# Nanobody Against an EnvC Family Protein: Problems and Solutions

The target is a bacterial murein hydrolase activator EnvC family protein, possibly only one domain of it.

Target sequence: GIDLTAFAGMTVHAAAPGRVLFAGTEPGRFGQLIVIDHGGGWATAYAYLGKVSVREGQQVARGADIARIGSSGEATRPTLHFELRKDNVP

Starting nanobody, the first baseline, numbered sequentially along the chain: QVQLVESGGGSVQPGESLRLSCQASGRTFSRFSFAWYRQAPGKQRELVARIGYFGDTSYGDSAWGRFTISRDNTRNTVYLQMTSLNVEDTAVYYCNGRGLNLSLLSFTDSYWGRGTQVTVSS

This is the structural model for those sequences.
Amino acid sequence: GIDLTAFAGMTVHAAAPGRVLFAGTEPGRFGQLIVIDHGGGWATAYAYLGKVSVREGQQVARGADIARIGSSGEATRPTLHFELRKDNVP
Amino acid sequence: QVQLVESGGGSVQPGESLRLSCQASGRTFSRFSFAWYRQAPGKQRELVARIGYFGDTSYGDSAWGRFTISRDNTRNTVYLQMTSLNVEDTAVYYCNGRGLNLSLLSFTDSYWGRGTQVTVSS
């Protein structure tokens, strides 16, 4: 994953079209968290968020406004934690 | 933790149909994607069909046009409907689940059933 330093309140946009698999609080490390399923085994995750603007099951377009930058979870300053994952078959 | 149990296998003649079931128990079925694999004696395990978290499907070359994967989130069950079976479909069929681990943001948590035998012979 990648941690990107940013300004609080900046808009976070979906990296690709998909459907929200998770939106809410991960109480351990990631705080406010969105996971988007893009199909074909691909997913993206967006952590340390402030306000989350989407819900589980919601369909989003590429570039859709999904959240605001915050400092939830383990972040100590305005930060976006971003992951791109492929569901690999063993 | 999740446990996967396959059923519905058996012996059939060429051209007949079978429906396999995979019952999942444990945590959050809706946060799993599922697949069916098969392994014939002396061969490597091969993908038959996949179904994503929201029902999108894809199929391996051997299953195209003949098999249908589906899921029922209220029954925590994945199905494989097999039609037009031939002798080359004889194998042990395995259910595979891959879950999202939110605390690690990992899709690599993979669970396998013990398999169910399908035998096609005249």
């Amino acid at each position: 994953g990648i941690d990107l330093t940013a300004f609080a309140g900046m808009t976070v946009h979906a990296a690709a079209p998909g459907r929200v698999l998770f939106a809410g609080t991960e109480p351990g490390r990631f705080g406010q968290l969105i996971v988007i399923d893009h199909g074909g085994g691909w997913a993206t995750a967006y952590a340390y968020l402030g306000k989350v603007s989407v819900r589980e099951g919601q369909q989003v377009a590429r570039g859709a406004d999904i959240a605001r930058i915050g400092s939830s979870g383990e972040a100590t300053r305005p930060t976006l934690h971003f992951e791109l994952r492929k569901d690999n078959v063993p | 933790q999740v446990q996967l149990v396959e059923s519905g296998g058996g012996s059939v003649q060429p051209g007949e149909s079978l429906r396999l079931s995979c019952q999942a128990s444990g945590r959050t079925f809706s946060r799993f994607s599922f697949a069916w694999y098969r392994q014939a004696p002396g061969k490597q395990r091969e993908l038959v069909a996949r179904i994503g978290y929201f029902g999108d499907t894809s199929y391996g070359d051997s299953a195209w046009g003949r098999f249908t994967i589906s899921r029922d989130n209220t029954r925590n069950t994945v199905y494989l409907q097999m039609t037009s079976l031939n002798v080359e479909d004889t194998a042990v069929y395995y259910c595979n689940g891959r879950g999202l681990n939110l605390s690690l943001l990992s899709f690599t948590d993979s669970y396998w059933g013990r398999g169910t035998q399908v035998t096609v012979s005249s």

Every structure and every binding outcome below is computed by a model; none has been measured.

## The third loop and its neighbors

Problem: In the third loop (CDR3), take the edit leucine 100 to phenylalanine. Compare this design with the baseline: which is predicted to bind the target more tightly?

Solution: The edited design, by a plain predicted margin, so it becomes the baseline. Leu100 packs on the target's Leu21 and Val35; Phe100 packs on Val35 and Arg85. Nearby, the binder's Leu102 gains contact with the target's Leu33, and Ser106 with Arg85. The larger aromatic ring probably offers more surface to cover this patch.

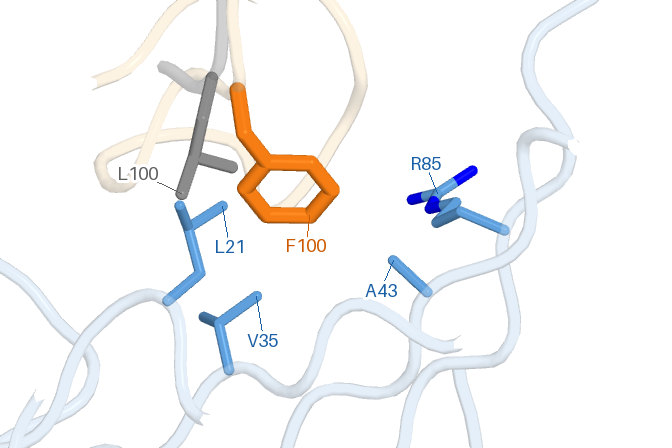
Close-up of leucine 100 to phenylalanine, with the old side chain gray, the new one orange and the target's Leu21, Val35, Ala43 and Arg85 blue. Each close-up shows one of several predicted models, with close polar atoms joined by dashes; some don't hold up in repeat predictions, and the text doesn't count them.

Problem: Suppose four edits were present: serine 33 to arginine in the first loop (CDR1), arginine 50 to valine in the second (CDR2), and arginine 98 to glutamine and leucine 102 to lysine in the third. Is this design expected to be a poorer binder?

Solution: Yes, a poorer one, so the baseline stays. Arg98 has a salt bridge with the target's Asp87 and a hydrogen bond to the backbone of Asn88; Gln98 has neither. Arg33 forms its own salt bridge with Asp87, but Val50 loses most of Arg50's contact with Val89, and Lys102 trades Leu33 for Glu26. Packing on the target's Arg85 by Phe100, Ser106 and Phe107 also disappears. Relocating the positive charge seems not to repay these losses, though the edits can't be judged separately.

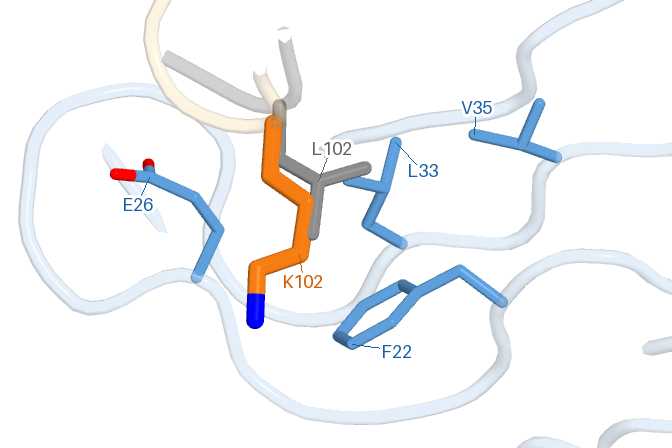
Close-up of leucine 102 to lysine, with the target's Phe22, Glu26, Leu33 and Val35.

## The second loop, alone and in company

Problem: When you have a moment, how does a design with phenylalanine 54 to methionine, in the second loop, compare with the baseline in predicted affinity?

Solution: It falls far short, and the baseline is kept. Phe54 packs on the target's Arg19, Val20, Leu21 and Gly57. With Met54 the model settles on no reliable placement, so there are no new contacts to compare. Methionine is also greasy, so the loss suggests that the flat aromatic ring itself matters.

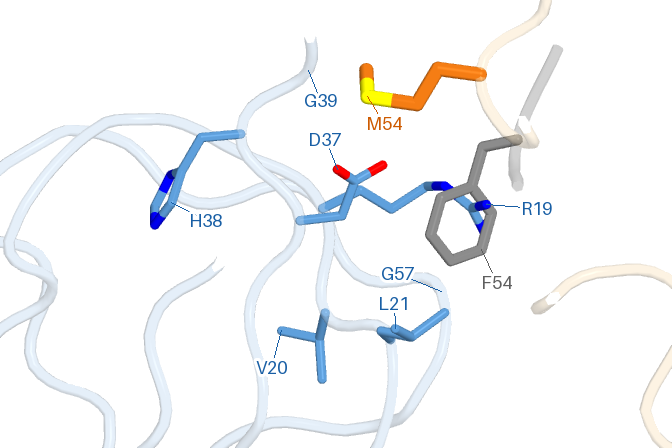
Close-up of phenylalanine 54 to methionine, with the target's Arg19, Val20, Leu21, Asp37, His38, Gly39 and Gly57.

Problem: Is the baseline predicted to improve with phenylalanine 54 to aspartate in the second loop, plus arginine 98 to asparagine, phenylalanine 107 to lysine and serine 110 to methionine in the third?

Solution: It appears not; predicted binding worsens greatly, and the edits are dropped. The model gives no dependable pose. At stake are Phe54's packing, Arg98's salt bridge with the target's Asp87, and Phe107's contacts with Ala43, Arg85, Lys86 and Asp87; Ser110 only grazes Pro90. Replacing two aromatic rings with charged groups and removing a positive charge plausibly hurts, but the shares can't be separated here.

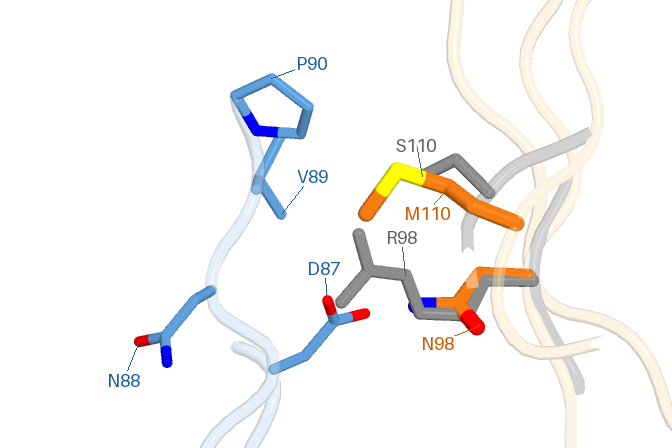
Close-up of arginine 98 to asparagine and serine 110 to methionine, laid onto the earlier design's pose, with the target's Asp87, Asn88, Val89 and Pro90.

Problem: Compare the baseline with a design carrying phenylalanine 107 to leucine, in the third loop. Which is predicted to bind more tightly?

Solution: The baseline does, so it remains. Phe107 packs on the target's Ala43, Arg85, Lys86 and Asp87, whereas Leu107 reaches only Asp87. The binder's Phe100 and Ser106 also lose their packing on Arg85. The likely reason is that leucine is too small to cover the same surface.

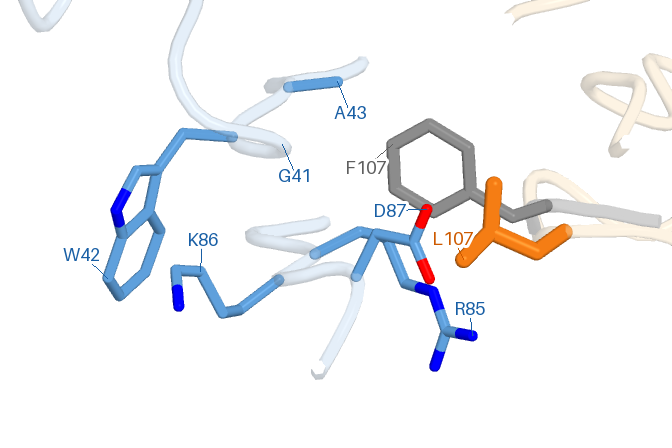
Close-up of phenylalanine 107 to leucine, with the target's Gly41, Trp42, Ala43, Arg85, Lys86 and Asp87.

Problem: Suppose arginine 31 to lysine (first loop), phenylalanine 54 to glutamine and aspartate 56 to arginine (second loop), and leucine 104 to valine (third loop) were made together. Is a poorer binder expected?

Solution: Yes, a much poorer one, and the baseline stands. No trustworthy pose emerges. In the baseline, Arg31 has a salt bridge with the target's Glu56, Phe54 packs on the strands, and Leu104 scarcely meets Arg85. The binder's Asp56 lies near the target's Asp37, a like-charge pairing that arginine might be thought to relieve. Polar glutamine in place of Phe54 is one plausible cause of the loss, but the group hides each edit's part.

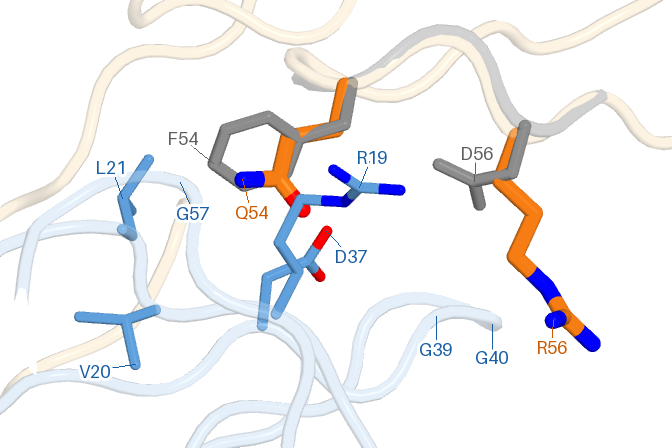
Close-up of phenylalanine 54 to glutamine and aspartate 56 to arginine, laid onto the earlier design's pose, with the target's Arg19, Val20, Leu21, Asp37, Gly39, Gly40 and Gly57.

## The first loop

Problem: I would like to know how a design with serine 30 to arginine, in the first loop, compares with the baseline in predicted affinity.

Solution: It outperforms the baseline and replaces it. Ser30 has no steady contact with the target; Arg30 forms a salt bridge with Glu56. Arg31 gives up its own bridge to that residue, so the interaction changes hands. The binder's Tyr37 also gains packing on Pro90 and a hydrogen bond to its backbone. Extra positive charge near an acidic residue is a reasonable partial explanation.

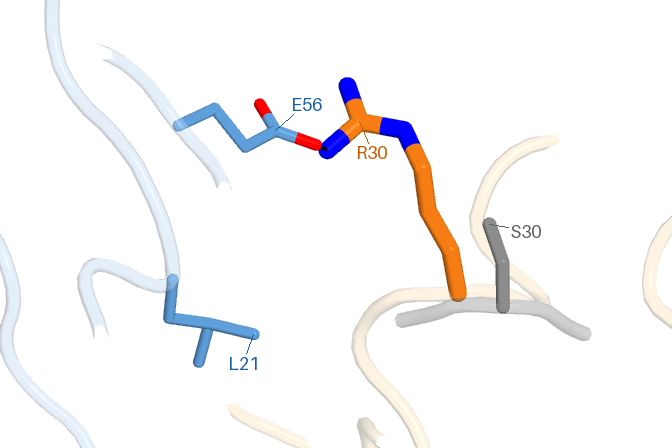
Close-up of serine 30 to arginine, with the target's Leu21 and Glu56.

## The third loop, position by position

Problem: Is the baseline predicted to improve with serine 103 to phenylalanine?

Solution: It appears not; predicted binding worsens, and the edit is set aside. Ser103 only grazes the target's Glu26 and Phe30, while Phe103 packs on Glu26. More contact is not better here, perhaps because a greasy ring is a poor partner for a charged side chain.

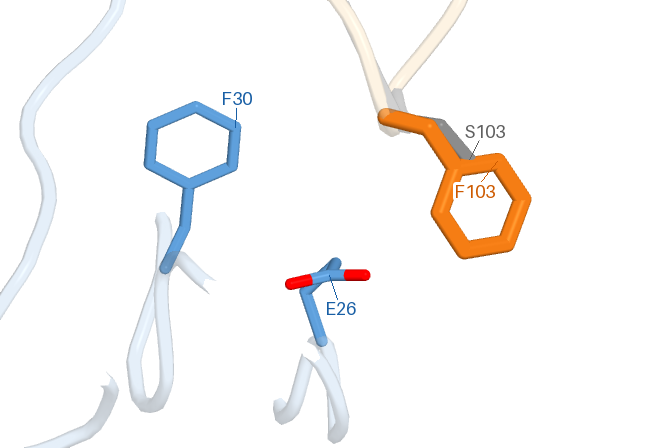
Close-up of serine 103 to phenylalanine, with the target's Glu26 and Phe30.

Problem: Compare the serine 106 to threonine design with the baseline. Which is predicted to bind more tightly?

Solution: Neither; they look equivalent, and the baseline is unchanged. Both side chains pack on the target's Arg85. Serine and threonine are both small and carry a hydroxyl, which fits the lack of change.

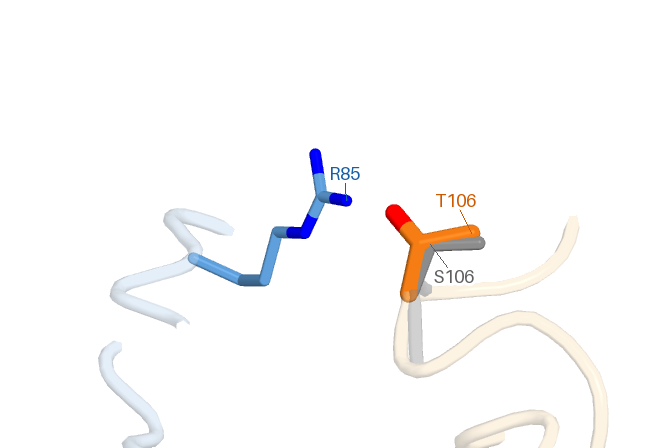
Close-up of serine 106 to threonine, with the target's Arg85.

Problem: Suppose phenylalanine 100 became alanine. Is this design expected to bind more poorly?

Solution: Yes, far more poorly, so Phe100 stays. It packs on the target's Leu21, Val35, Ala43 and Arg85. The alanine design has no reliable pose. Alanine is probably too small to fill the space the ring leaves.

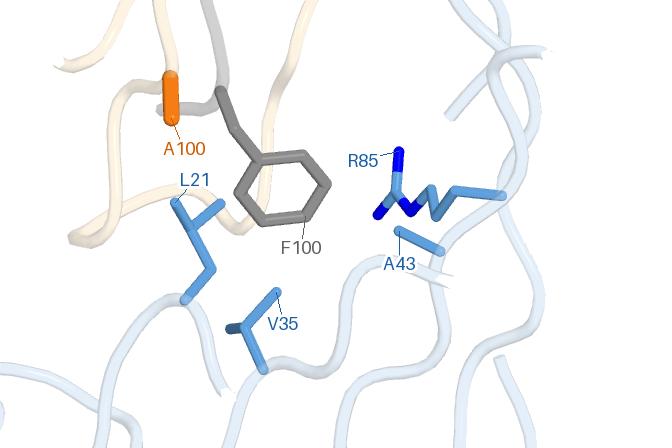
Close-up of phenylalanine 100 to alanine, with the target's Leu21, Val35, Ala43 and Arg85.

Problem: How does phenylalanine 107 to lysine, as a lone edit, compare with the baseline in predicted affinity?

Solution: It falls far short, and the baseline holds. Phe107's packing on Ala43, Arg85, Lys86 and Asp87 vanishes, leaving a hydrogen bond from the backbone of Lys107 to the target's Arg85. Ser106 loses its packing on Arg85 too. New contacts in the first two loops, at Arg31, Phe54 and Asp56, don't make up for this. Lysine probably suits a site beside two positive target residues badly.

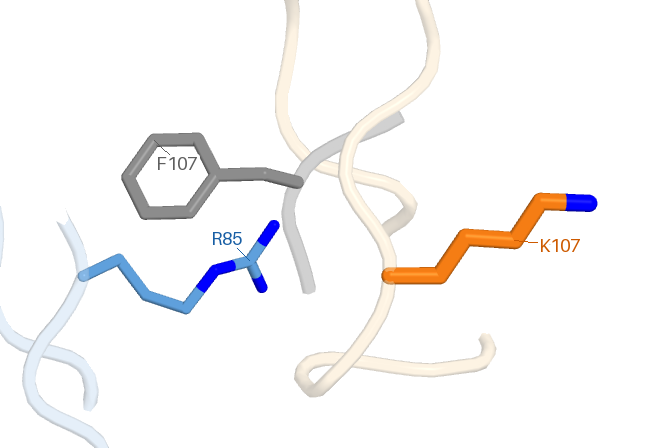
Close-up of phenylalanine 107 to lysine, with the old binder laid onto the new pose and the target's Arg85.

## The second and third loops together

Problem: Is the baseline predicted to improve with tyrosine 53 to phenylalanine and phenylalanine 54 to leucine in the second loop, plus serine 106 to leucine and serine 110 to arginine in the third?

Solution: It appears not; predicted binding drops sharply, and none is kept. Tyr53 packs on the target's Leu21 and Asp37, beside Phe54's patch, but the edited design yields no confident contacts. Losing the ring at position 54 is a plausible contributor, not a proven one.

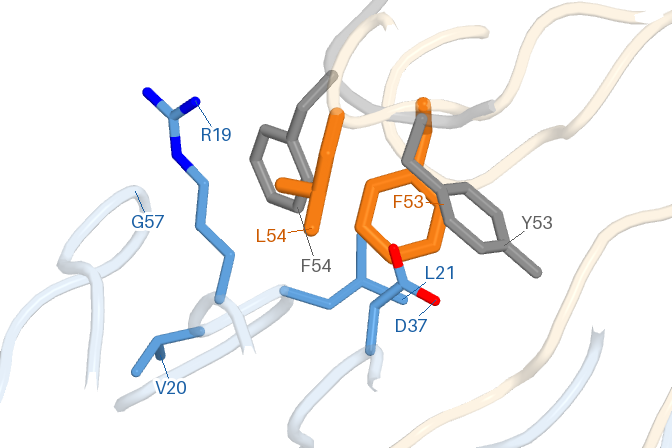
Close-up of phenylalanine 54 to leucine and tyrosine 53 to phenylalanine, laid onto the earlier design's pose, with the target's Arg19, Val20, Leu21, Asp37 and Gly57.

Problem: Compare the baseline with a design carrying leucine 105 to glutamine, in the third loop. Which is predicted to bind more tightly?

Solution: The baseline, by a large predicted margin, so Leu105 remains. Its side chain packs on the target's Phe30, Leu33, Ala45 and Glu83, while its backbone hydrogen-bonds to Arg85. With Gln105 the pose is unreliable. A polar side chain probably sits poorly among these mostly greasy neighbors.

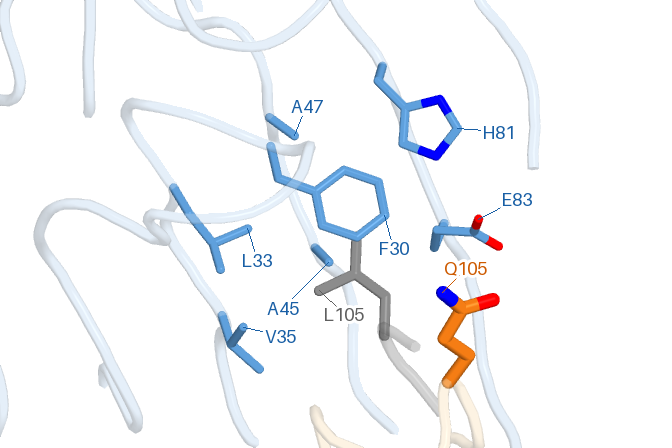
Close-up of leucine 105 to glutamine, laid onto the earlier design's pose, with the target's Phe30, Leu33, Val35, Ala45, Ala47, His81 and Glu83.

Problem: Suppose serine 110, late in the third loop, became lysine. Is a poorer binder expected?

Solution: No, one about as good as before; the baseline is retained. Ser110 grazes the target's Pro90, and Lys110 makes an equally faint contact with Asp87. Tyr37 loses its hydrogen bond to Pro90 and Phe54 its contact with Val20, but the binder's Asp56 is no longer close to the target's Asp37. These small shifts may simply offset one another.

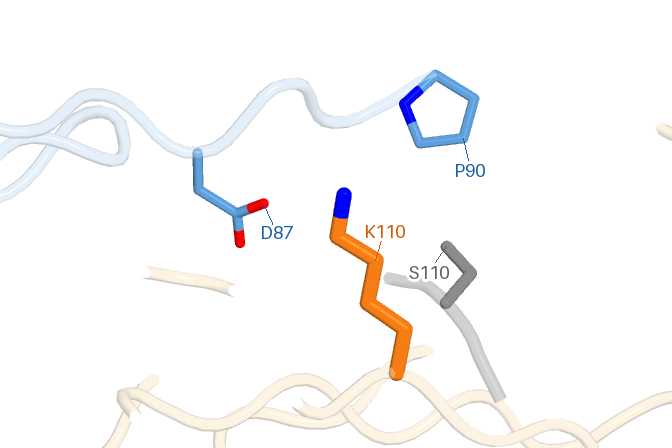
Close-up of serine 110 to lysine, with the target's Asp87 and Pro90.

Problem: How does a design with tyrosine 53 to valine in the second loop, and arginine 98 to methionine, leucine 105 to phenylalanine and phenylalanine 107 to tyrosine in the third, compare with the baseline in predicted affinity?

Solution: It falls far short, and the baseline survives. No dependable pose is available. Methionine cannot keep Arg98's salt bridge with Asp87, a likely part of the cost, but the four edits can't be told apart.

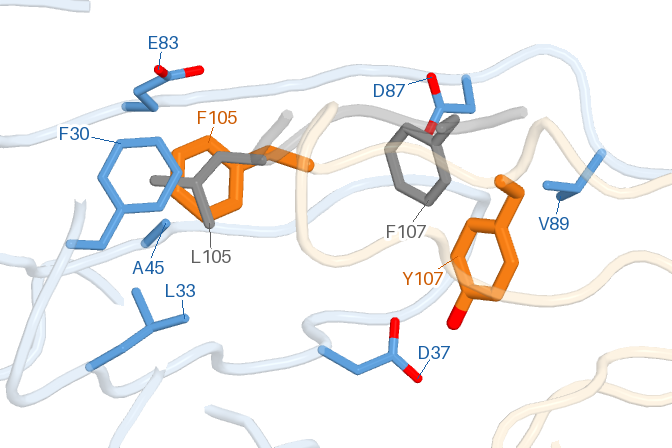
Close-up of leucine 105 to phenylalanine and phenylalanine 107 to tyrosine, with the target's Phe30, Leu33, Asp37, Ala45, Glu83, Asp87 and Val89.

Problem: Is the baseline predicted to improve with tyrosine 53 to phenylalanine and aspartate 56 to glutamate in the second loop, plus arginine 98 to lysine and leucine 104 to threonine in the third?

Solution: It appears so, and all four edits carry forward together. Phe53 keeps Tyr53's packing on Leu21 and Asp37, Glu56 still sits near the target's Asp37, and Lys98 preserves the salt bridge with Asp87. Yet Lys98 loses contacts with Asn88, Val89 and Pro90, Tyr37 loses its hydrogen bond, and Thr104 touches the target only faintly. The contacts don't explain the gain.

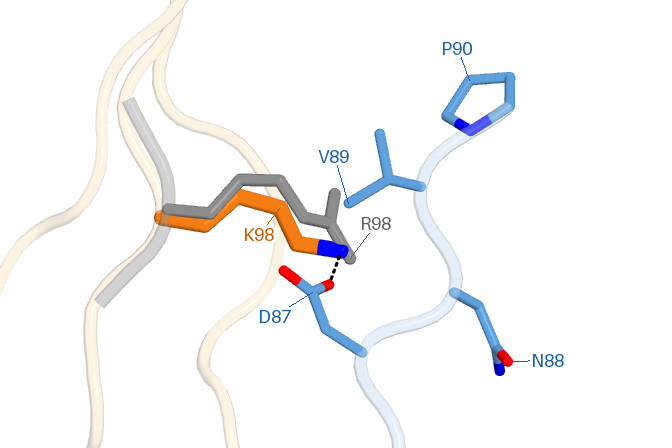
Close-up of arginine 98 to lysine, with the target's Asp87, Asn88, Val89 and Pro90.

## The first loop near the target's Glu56

Problem: Compare the baseline with a design carrying arginine 30 to tyrosine. Which is predicted to bind more tightly?

Solution: The baseline, by a large predicted margin. Arg30's salt bridge with the target's Glu56 is lost, and Tyr30 finds no steady contact. Tyrosine lacks the positive charge that pairs with Glu56, which probably accounts for at least part of the drop.

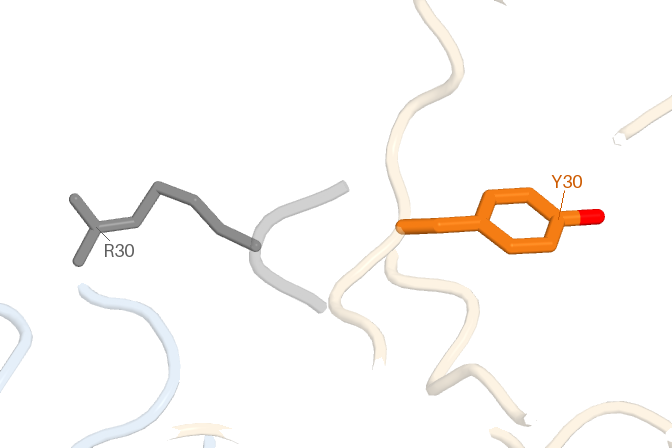
Close-up of arginine 30 to tyrosine, with the old binder laid onto the new pose and no target residue close enough to be drawn.

## The whole interface

The overall best is therefore the design with Arg30, Phe53, Glu56, Lys98, Phe100 and Thr104, predicted to bind far better than the starting nanobody.

Final sequence: QVQLVESGGGSVQPGESLRLSCQASGRTFRRFSFAWYRQAPGKQRELVARIGFFGETSYGDSAWGRFTISRDNTRNTVYLQMTSLNVEDTAVYYCNGKGFNLSTLSFTDSYWGRGTQVTVSS

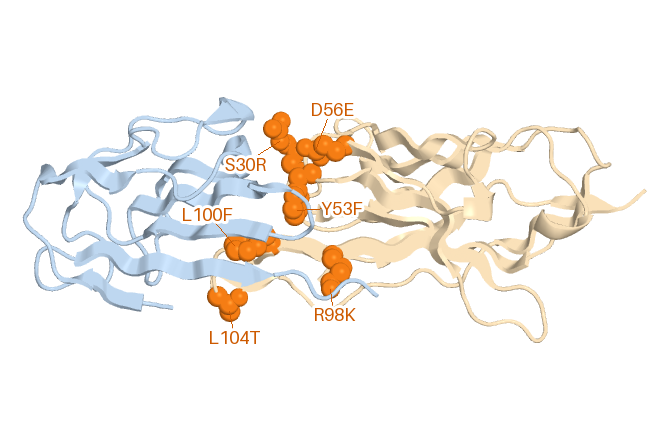
The whole final complex, with the target pale blue, the binder pale orange and the side chains that differ from the start shown as orange spheres.

What does this target want from a binder? The predictions favor a greasy, largely aromatic core. Position 54 calls for phenylalanine: methionine alone fails badly, and aspartate, glutamine and leucine all appear in losing groups. Position 100 also favors phenylalanine, with leucine weaker and alanine far worse. Position 107 favors phenylalanine over leucine and, more strongly, over lysine. Leucine suits position 105, where glutamine fails alone and phenylalanine fails only in company.

Around that core, the predictions favor positive charge facing the target's acids: arginine at position 30 for Glu56, and arginine or lysine at position 98 for Asp87. The evidence at 98 comes only from grouped edits. At position 53, phenylalanine appears in both a winning and a losing group, so its own effect is unsettled, as is that of glutamate at 56.

Small side chains suffice at the margins. Threonine at 106 and lysine at 110 change little, while phenylalanine at 103 hurts. The predictions advise against shrinking the core rings, placing polar or charged groups among them, or giving up the charge at position 30.